Side-chain requirements for a helical minibinder against a TetR/AcrR family regulator

A helical surface rich in alanine, glycine and leucine offers a binder few polar groups to recognize, and the charged residues scattered around it are costly to bury without a partner. A binder must therefore match a largely nonpolar shape while accommodating those charges. Such is the site considered here, on a TetR/AcrR family transcriptional regulator from Actinomycetes. The structures and binding effects described below all come from prediction, and none from measurement.

The target sequence is: MGRPRGFDEATVVRSAAELFSTRSYDGISMDDLVTHLGVHRNSLYKTFGSKRGLYQAALRWSLEHHVAPLVDRVAGAGDLAEALRVAVGEPAAEAGLNLLLMAAVERAPVDPEVADQLAPVLAAFDQAARAAAGRHAEHDGGGGGRGGGGEDGGEDGVALALTATILGLRLRARAGASGANIDQAGAALAHRLTHHV

The starting binder, 83 residues long, is: EEEEEEELEERLEEQLKRYEKALDALRKLLGDGGSSADREVYYSFYYFVLAMLRAQIRRAFARARRRRDDDDDDEEEEEEEEE

The two are predicted to dock like this:
């Protein structure tokens, strides 16, 4: 006899992740969560302890279900243009990156547990971008290979530039930049990466 | 507390060096950045860098003011009666 009328915890966590990906942490009250999730306030507190606990559960879910698969696809991309397109264009990538970015900007500075959740994911993202950058340099052929800067040379710079641009596009979208500007910037960078021979 | 300030300064300096390398790589890819699309890439890069630096600075100020209850004042100030 399970908990028949509380709620499905996995469904609640997923729905909370969706809400936190679209609105700031401080802009969402527990009453907003009760209303959006359709779950009684006492049940949320009993299960998650607080809004902070629910947020951390939602963040973990999003990192596992949206960001980790994206990292894998970026790591496996045949070139940087494909990596960028995947990171910018897919709905699941958008939701995962939005919550990742909001957590990094708004919560990690004031919540050490959020910072601890994000650190390995950001490192994995950087490593995936570095792997794609390495393959791009090998296919590029121009002085390429891994000689251009050793383990932290040109590939590190390109990887961070890719990461920063992707996340910056998400920041600008949240600030009201149009989707056309995001698509335009993504396409321009992808074009440059393809023709940087 | 003084130790925390030195640690933050080192992290900021390290990050600035990383961002400089990234910017250099971006400039090599985009050249003069003459097209509007190239400028959008630069603007996106700048937004990210500023956001991250701002977050690190906010963390430093929060810790310096701290000794304090941090900010587990999550908002649940408006718990309505059950319902």
């Amino acid at each position: 006899m399970g908990r028949p009328r509380g709620f499905d915890e996995a469904t609640v966590v997923r729905s909370a992740a969706e809400l936190f990906s679209t609105r700031s942490y401080d802009g969402i009250s527990m009453d907003d969560l009760v209303t959006h999730l359709g779950v009684h306030r006492n049940s949320l507190y009993k299960t998650f302890g607080s809004k902070r606990g629910l947020y951390q559960a939602a963040l973990r879910w999003s990192l596992e279900h949206h960001v980790a698969p994206l990292v894998d696809r970026v790591a496996g991309a045949g070139d940087l243009a494909e990596a960028l397109r995947v990171a910018v264009g897919e709905p699941a990538a958008e939701a995962g990156l939005n919550l990742l970015l909001m957590a990094a900007v708004e919560r990690a500075p004031v919540d050490p547990e959020v910072a601890d959740q994000l650190a390995p994911v950001l490192a994995a993202f950087d490593q995936a971008a570095r792997a794609a950058a390495g393959r791009h340099a090998e296919h590029d052929g121009g002085g390429g290979g891994r000689g251009g800067g050793g383990e932290d040379g040109g590939e590190d710079g390109v990887a961070l530039a890719l990461t920063a641009t992707i996340l910056g596009l998400r920041l600008r979208a949240r600030a009201g930049a149009s989707g056309a500007n995001i698509d335009q910037a993504g396409a321009a960078l992808a074009h440059r990466l393809t023709h940087h021979v | 507390e003084e130790e925390e300030e030195e640690e933050l300064e080192e992290r900021l300096e390290e990050q600035l060096k990383r961002y400089e390398k990234a910017l250099d790589a971006l400039r090599k890819l985009l050249g003069d950045g003459g097209s509007s699309a190239d400028r959008e890439v630069y603007y996106s890069f700048y937004y990210f860098v500023l956001a991250m630096l701002r977050a690190q600075i906010r963390r430093a100020f929060a810790r310096a003011r701290r000794r304090r209850d941090d900010d587990d004042d999550d908002e649940e100030e408006e718990e309505e009666e059950e319902e």

Two binder helices meet the target. The first lies along target residues Gly157 to Ala161 and reaches Arg192 and Leu193, while the second runs from the target's Ala185 past Arg172 and Ala164 to Pro109. Each design is made from, and compared with, the best binder so far, called the reference. All substitutions are in the binder.

The first design combines R18I and F45Y. In the starting binder, Arg18 on the first helix forms a salt bridge with target Asp126 and rests against Leu160, while Phe45 on the second covers target Ala161 and Ala164. Predicted affinity is lower, and the starting binder remains the reference. The model cannot place the variant with confidence. Losing the salt bridge or burying a hydroxyl against alanines could each be costly, but the two effects cannot be separated.

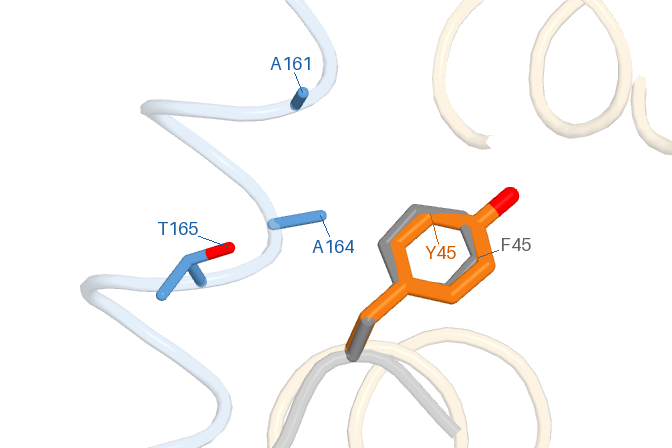
F45Y is shown beside target Ala161, Ala164 and Thr165, with the old side chain in gray, the new one in orange and the target's residues in blue. These views use one predicted model apiece and draw its polar contacts as dashes; the discussion ignores those that don't recur across predictions.

D24R reverses the charge of a first-helix aspartate that has no stable contact with the target. The substitution is expected to enhance affinity, and this design becomes the reference. Arg24 just grazes target Glu151, Asp152 and Gly153, and the binder's Lys28 now lies against Asp152. With so little direct contact, the likely benefit is electrostatic, since a positive side chain replaces a negative one beside an acidic patch.

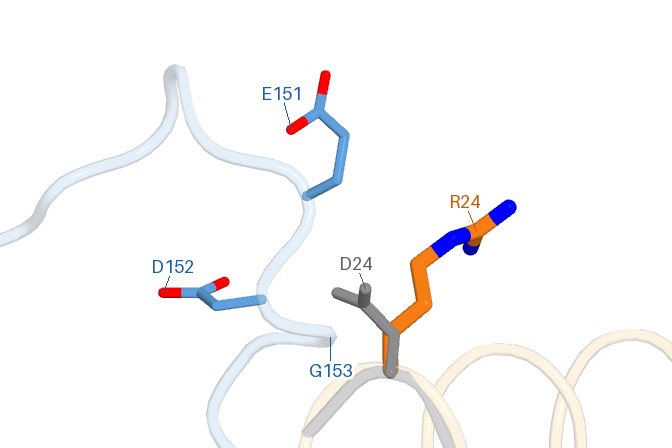
D24R is shown with target Glu151, Asp152 and Gly153.

Y19F removes the hydroxyl from a first-helix tyrosine that leans on target Leu160. The calculation disfavors the change, so Tyr19 stays. Phenylalanine meets the same leucine, and the contacts do not explain the preference.

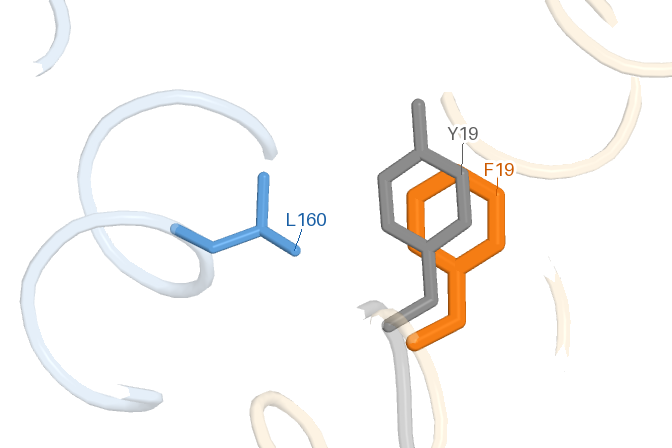
Y19F is shown next to target Leu160.

A62Y puts a large aromatic ring on the second helix, where alanine touches Val110 in a target loop. Predicted affinity is about the same, and the reference is kept. Tyr62 contacts that valine and finds no further partner, while binder Lys28 loses its contact with target Asp152. The site appears to have room for the ring without rewarding it.

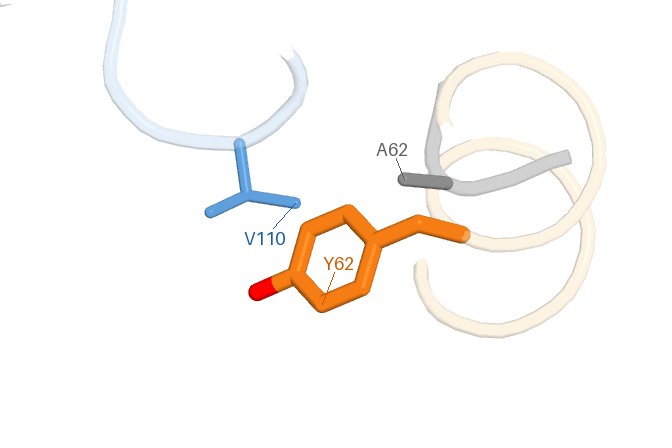
A62Y is shown near target Val110, with the old binder laid onto the new pose.

E40W replaces a second-helix glutamate that forms a salt bridge with target Arg172 and sits against Asn181 and Ala185. By the model, this design is less likely to bind, and it is set aside. Trp40 lies against target Arg172, Ala177 and Asn181, but has no charge to pair with the arginine. The added surface probably fails to repay the lost salt bridge.

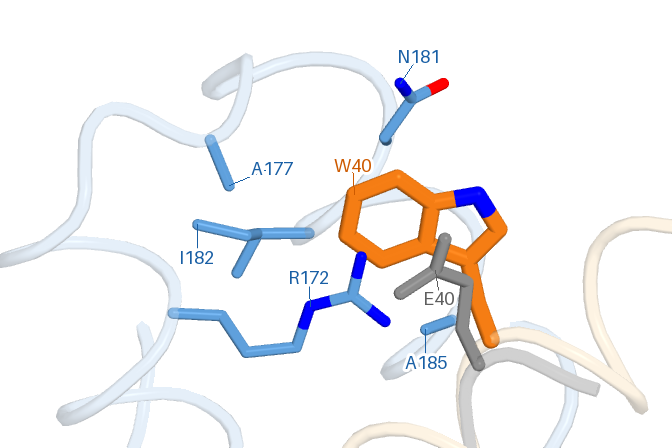
E40W is shown among target Arg172, Ala177, Asn181, Ile182 and Ala185.

The next design pairs R18I with R59E. Binder Arg18 contacts target Asp126 and Leu160, and Arg59, on the second helix, rests on the target's loop residue Pro109. Together the substitutions are expected to reduce affinity, and neither is kept. No reliable bound arrangement emerges. Both designs containing R18I fare poorly, which casts suspicion on it, although each carries another substitution that could be responsible.

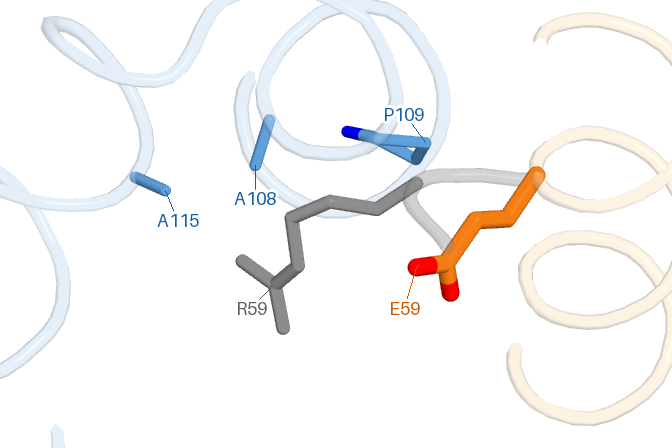
R59E is shown with target Ala108, Pro109 and Ala115.

K21R exchanges one positive side chain for another on the first helix, where lysine lies over target Gly153 and Gly157. The calculation has no clear preference, and Lys21 is retained. Arginine only brushes the two glycines, and the contact between binder Lys28 and target Asp152 drops out. Preserving the charge may be enough here, as glycines offer no side chain for the larger group to engage.

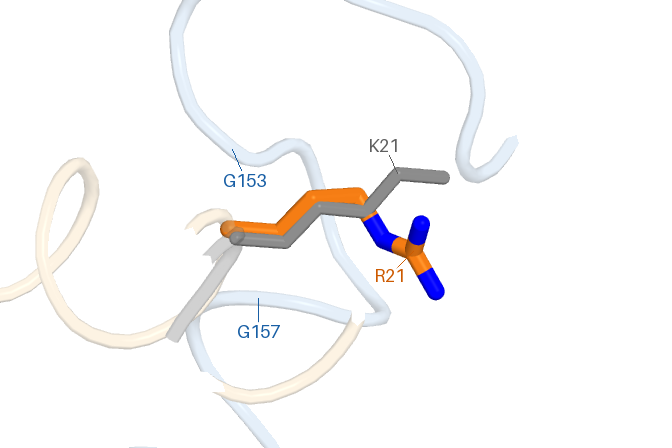
K21R is shown beside target Gly153 and Gly157.

A62L introduces a branched aliphatic side chain in place of the alanine that touches target Val110. It is expected neither to help nor to hurt, and the reference stands. Leu62 scarcely reaches the valine, and binder Lys28 again parts from target Asp152. Taken with the tyrosine result, this suggests that position 62 lies at the rim of the interface, where extra nonpolar bulk buries little.

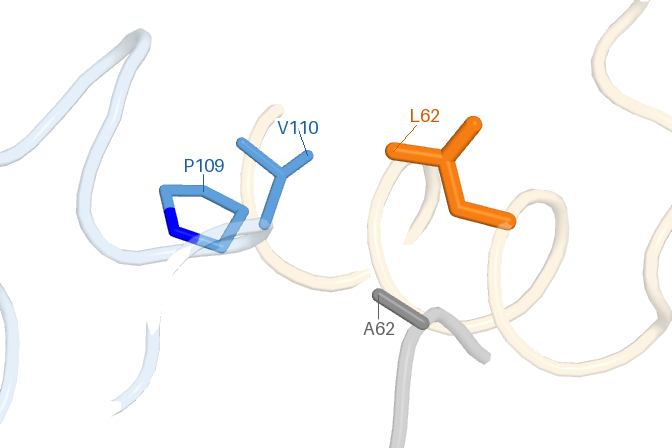
A62L is shown with target Pro109 and Val110.

M52V shortens a second-helix methionine that reaches target Ala104 in the reference. Predicted affinity falls, so methionine is kept. Val52 has no persistent target contact, probably because it is too short, and its branching near the backbone also suits a helix less well. Binder Lys28 loses target Asp152 here too, but that also happens in designs with unchanged predictions and is unlikely to be the main cause.

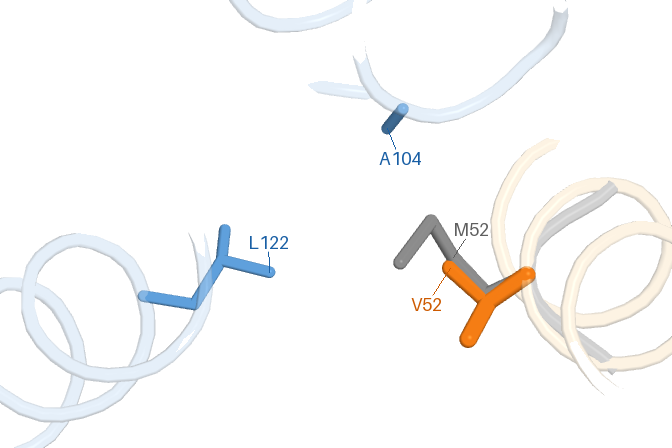
M52V is shown near target Ala104 and Leu122.

F48Y adds a hydroxyl to the second-helix ring that sits among target Leu101, Ala164 and Leu167. This design is favored by the calculation and becomes the reference, carrying D24R with it. Tyr48 keeps the same nonpolar neighbors. Its hydroxyl might improve the fit at the edge of the patch, but no new hydrogen bond is evident, and the contacts leave the gain unexplained.

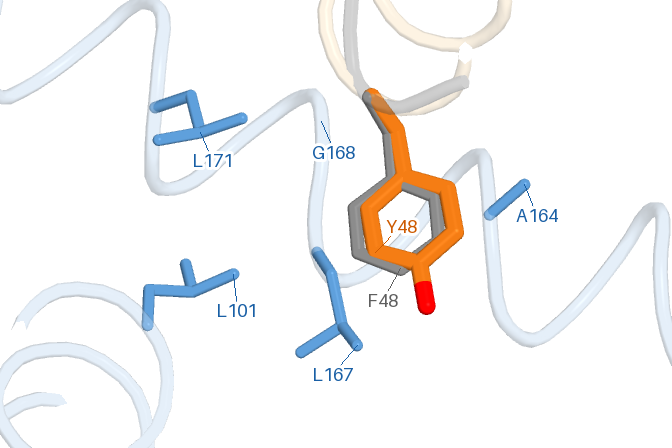
F48Y is shown among target Leu101, Ala164, Leu167, Gly168 and Leu171.

L29I and Y43R are introduced together. Leu29 on the binder's first helix touches target Leu193, and Tyr43 on the second lies against target Arg172. Predicted affinity is higher, and both substitutions pass into the reference. Ile29 contacts target Arg192 as well as Leu193, while Arg43 stays against Arg172 despite their like charges. Elsewhere, binder Glu40 gains a contact with target Ala185, and binder Ala55 loses one with target Val105. Better packing at position 29 may outweigh some repulsion, or nearby Glu40 may offset the added charge, but neither substitution can be credited alone.

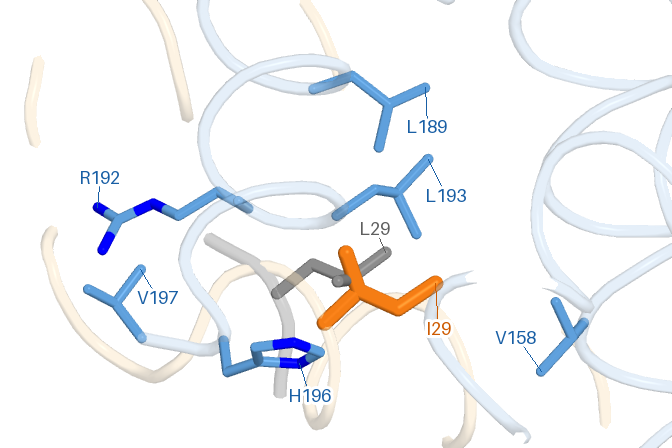
L29I is shown with surrounding target residues, including Val158, Leu189, Arg192, Leu193 and His196.

Y48E places a carboxylate where the binder's tyrosine meets target Leu101, Ala164 and Leu167. The model finds this design far less likely to bind, and Tyr48 is retained. The variant has no dependable predicted position on the target. Glutamate probably pays twice, by giving up the packing that both phenylalanine and tyrosine supply and by bringing a charge into nonpolar surroundings.

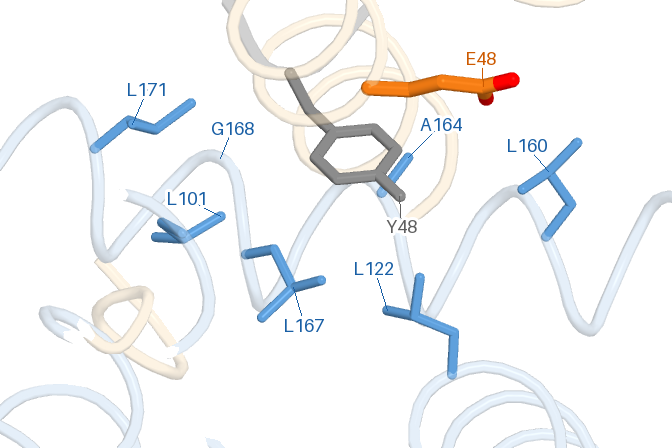
Y48E is shown with the variant laid onto the earlier design's pose, among target residues including Leu101, Ala164, Leu167 and Leu171.

E40L and D73E both alter the second helix. Binder Glu40 pairs with target Arg172 and touches Ala185, whereas binder Asp73 has no regular partner on the target. The combination is expected to hurt and is not carried forward. Leu40 fits against target Arg172, Asn181 and Ala185 without a salt bridge, and binder Glu73 remains unengaged. Position 40 is the likelier cause, because tryptophan alone at that site also removes the charge pair and lowers predicted affinity.

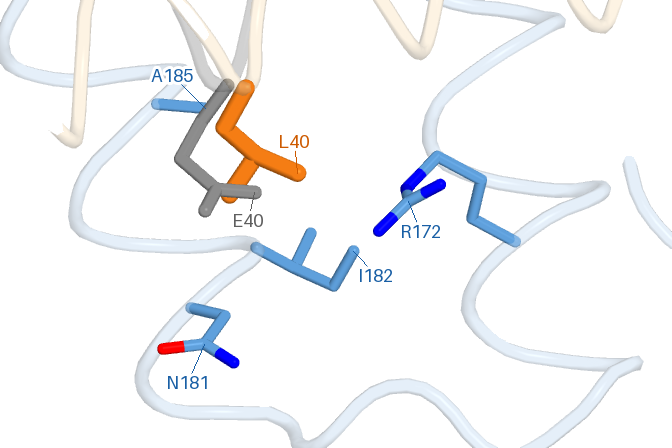
E40L is shown with target Arg172, Asn181, Ile182 and Ala185.

Y47A cuts a second-helix tyrosine, which rests on target Arg172, back to a methyl group. The substitution is expected to help, and it joins the reference. Ala47 touches both Leu171 and Arg172 of the target. Contacts also appear farther away: binder Arg24 donates a hydrogen bond to the backbone of target Gly150, binder Ala25 and target Asp152 form a hydrogen bond between their backbones, and binder Glu40 reaches target Ile182. Removing the ring may let the whole binder settle more closely, which would account for changes on both helices.

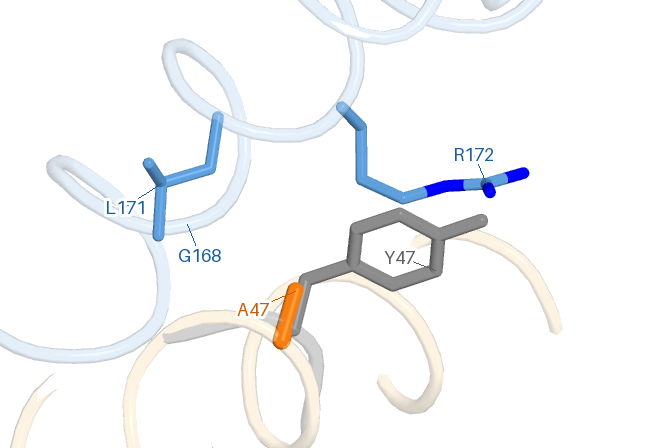
Y47A is shown beside target Gly168, Leu171 and Arg172.

F45H puts a smaller, more polar ring where the binder's phenylalanine covers target Ala161 and Ala164. The design is disfavored by the calculation, so Phe45 remains. His45 keeps the contact with Ala164 but loses Ala161. These alanine side chains offer no hydrogen-bond partners and seem better served by a wholly nonpolar ring. The earlier design containing F45Y agrees with this reading, though it also changes position 18.

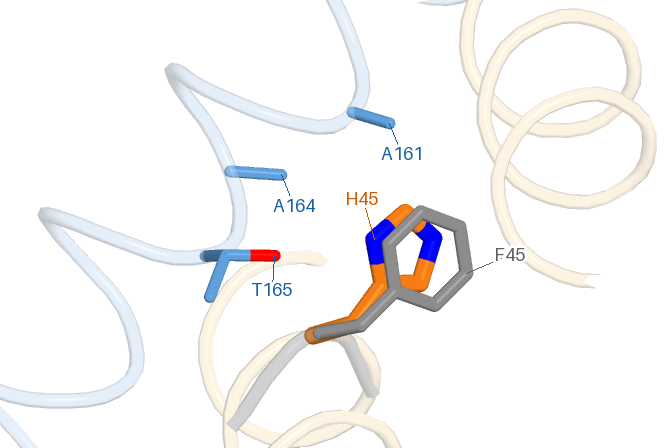
F45H is shown with target Ala161, Ala164 and Thr165.

R67A removes a charged side chain far along the second helix, where arginine makes no lasting contact with the target. Predicted affinity is essentially unchanged, and the reference is kept. Ala67 is likewise unengaged, as befits a position outside the interface. The contact between binder Lys28 and target Asp152 disappears, again without evident cost.

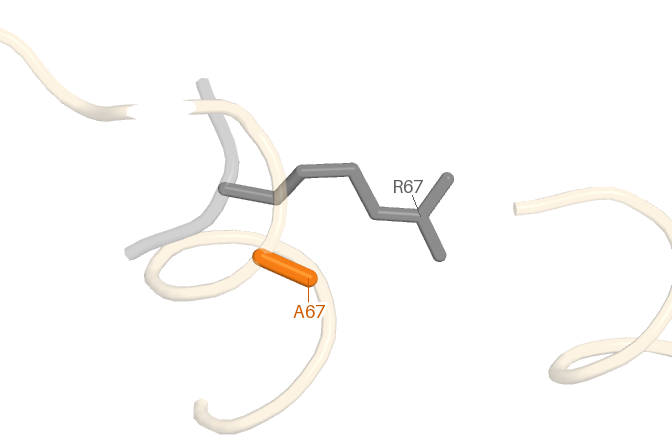
R67A is shown with no target residue close enough to be drawn.

V41S and R68N change two second-helix residues. Binder Val41 nestles against target Ala185 and Leu189, while binder Arg68 has no consistent target contact. The pair is expected to reduce affinity sharply, and neither substitution is adopted. The model cannot settle on a complex. Replacing a nonpolar contact with a small polar serine is the more plausible cause, although a contribution from R68N cannot be excluded.

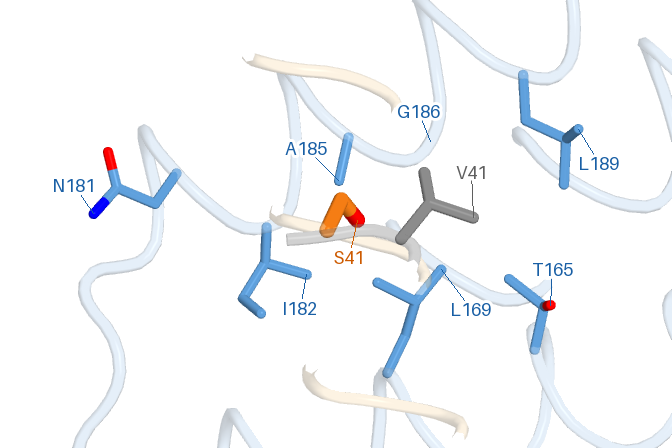
V41S is shown with the variant laid onto the earlier design's pose, near target residues including Leu169, Ile182, Ala185 and Leu189.

The best design overall is the one produced by Y47A, which also carries D24R, L29I, Y43R and F48Y. The calculation favors it by a wide margin over the starting binder, and its interface is predicted with confidence.

Its sequence is: EEEEEEELEERLEEQLKRYEKALRALRKILGDGGSSADREVYRSFYAYVLAMLRAQIRRAFARARRRRDDDDDDEEEEEEEEE

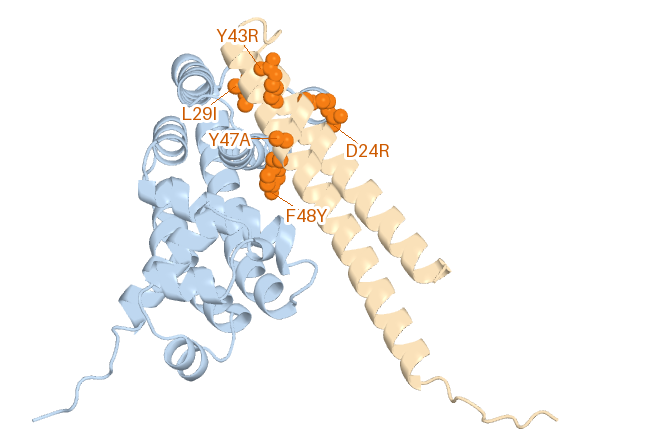
The final complex is shown with the target in pale blue, the binder in pale orange and the side chains that differ from the start as orange spheres.

For this target, the predictions favor a nonpolar core on the binder's second helix: valine at 41 against target Ala185 and Leu189, phenylalanine at 45 over target Ala161 and Ala164, and an aromatic ring at 48, preferably tyrosine, against target Leu101, Ala164 and Leu167. Beside this core, alanine is preferred to tyrosine at 47. Methionine is preferred to valine at 52, although its contact does not persist in the final model. On the first helix, Tyr19, Ala22 and Leu26 cover the target's Leu160 and Ala161, with tyrosine favored over phenylalanine at 19.

Around the core, the predictions favor glutamate at 40 to pair with target Arg172, and arginine at 24 near target Glu151 and Asp152. Binder Asp38 also pairs with target Arg192, though its contribution is untested. Ile29 and Arg43 of the binder are supported only as a pair, and the case for keeping its Arg18 is indirect. The substitutions tried at 21, 62 and 67 make little predicted difference. What the calculations argue against most clearly is a charge at 48, a more polar ring at 45, a hydrophobic replacement for the glutamate at 40 and, probably, a small polar residue at 41.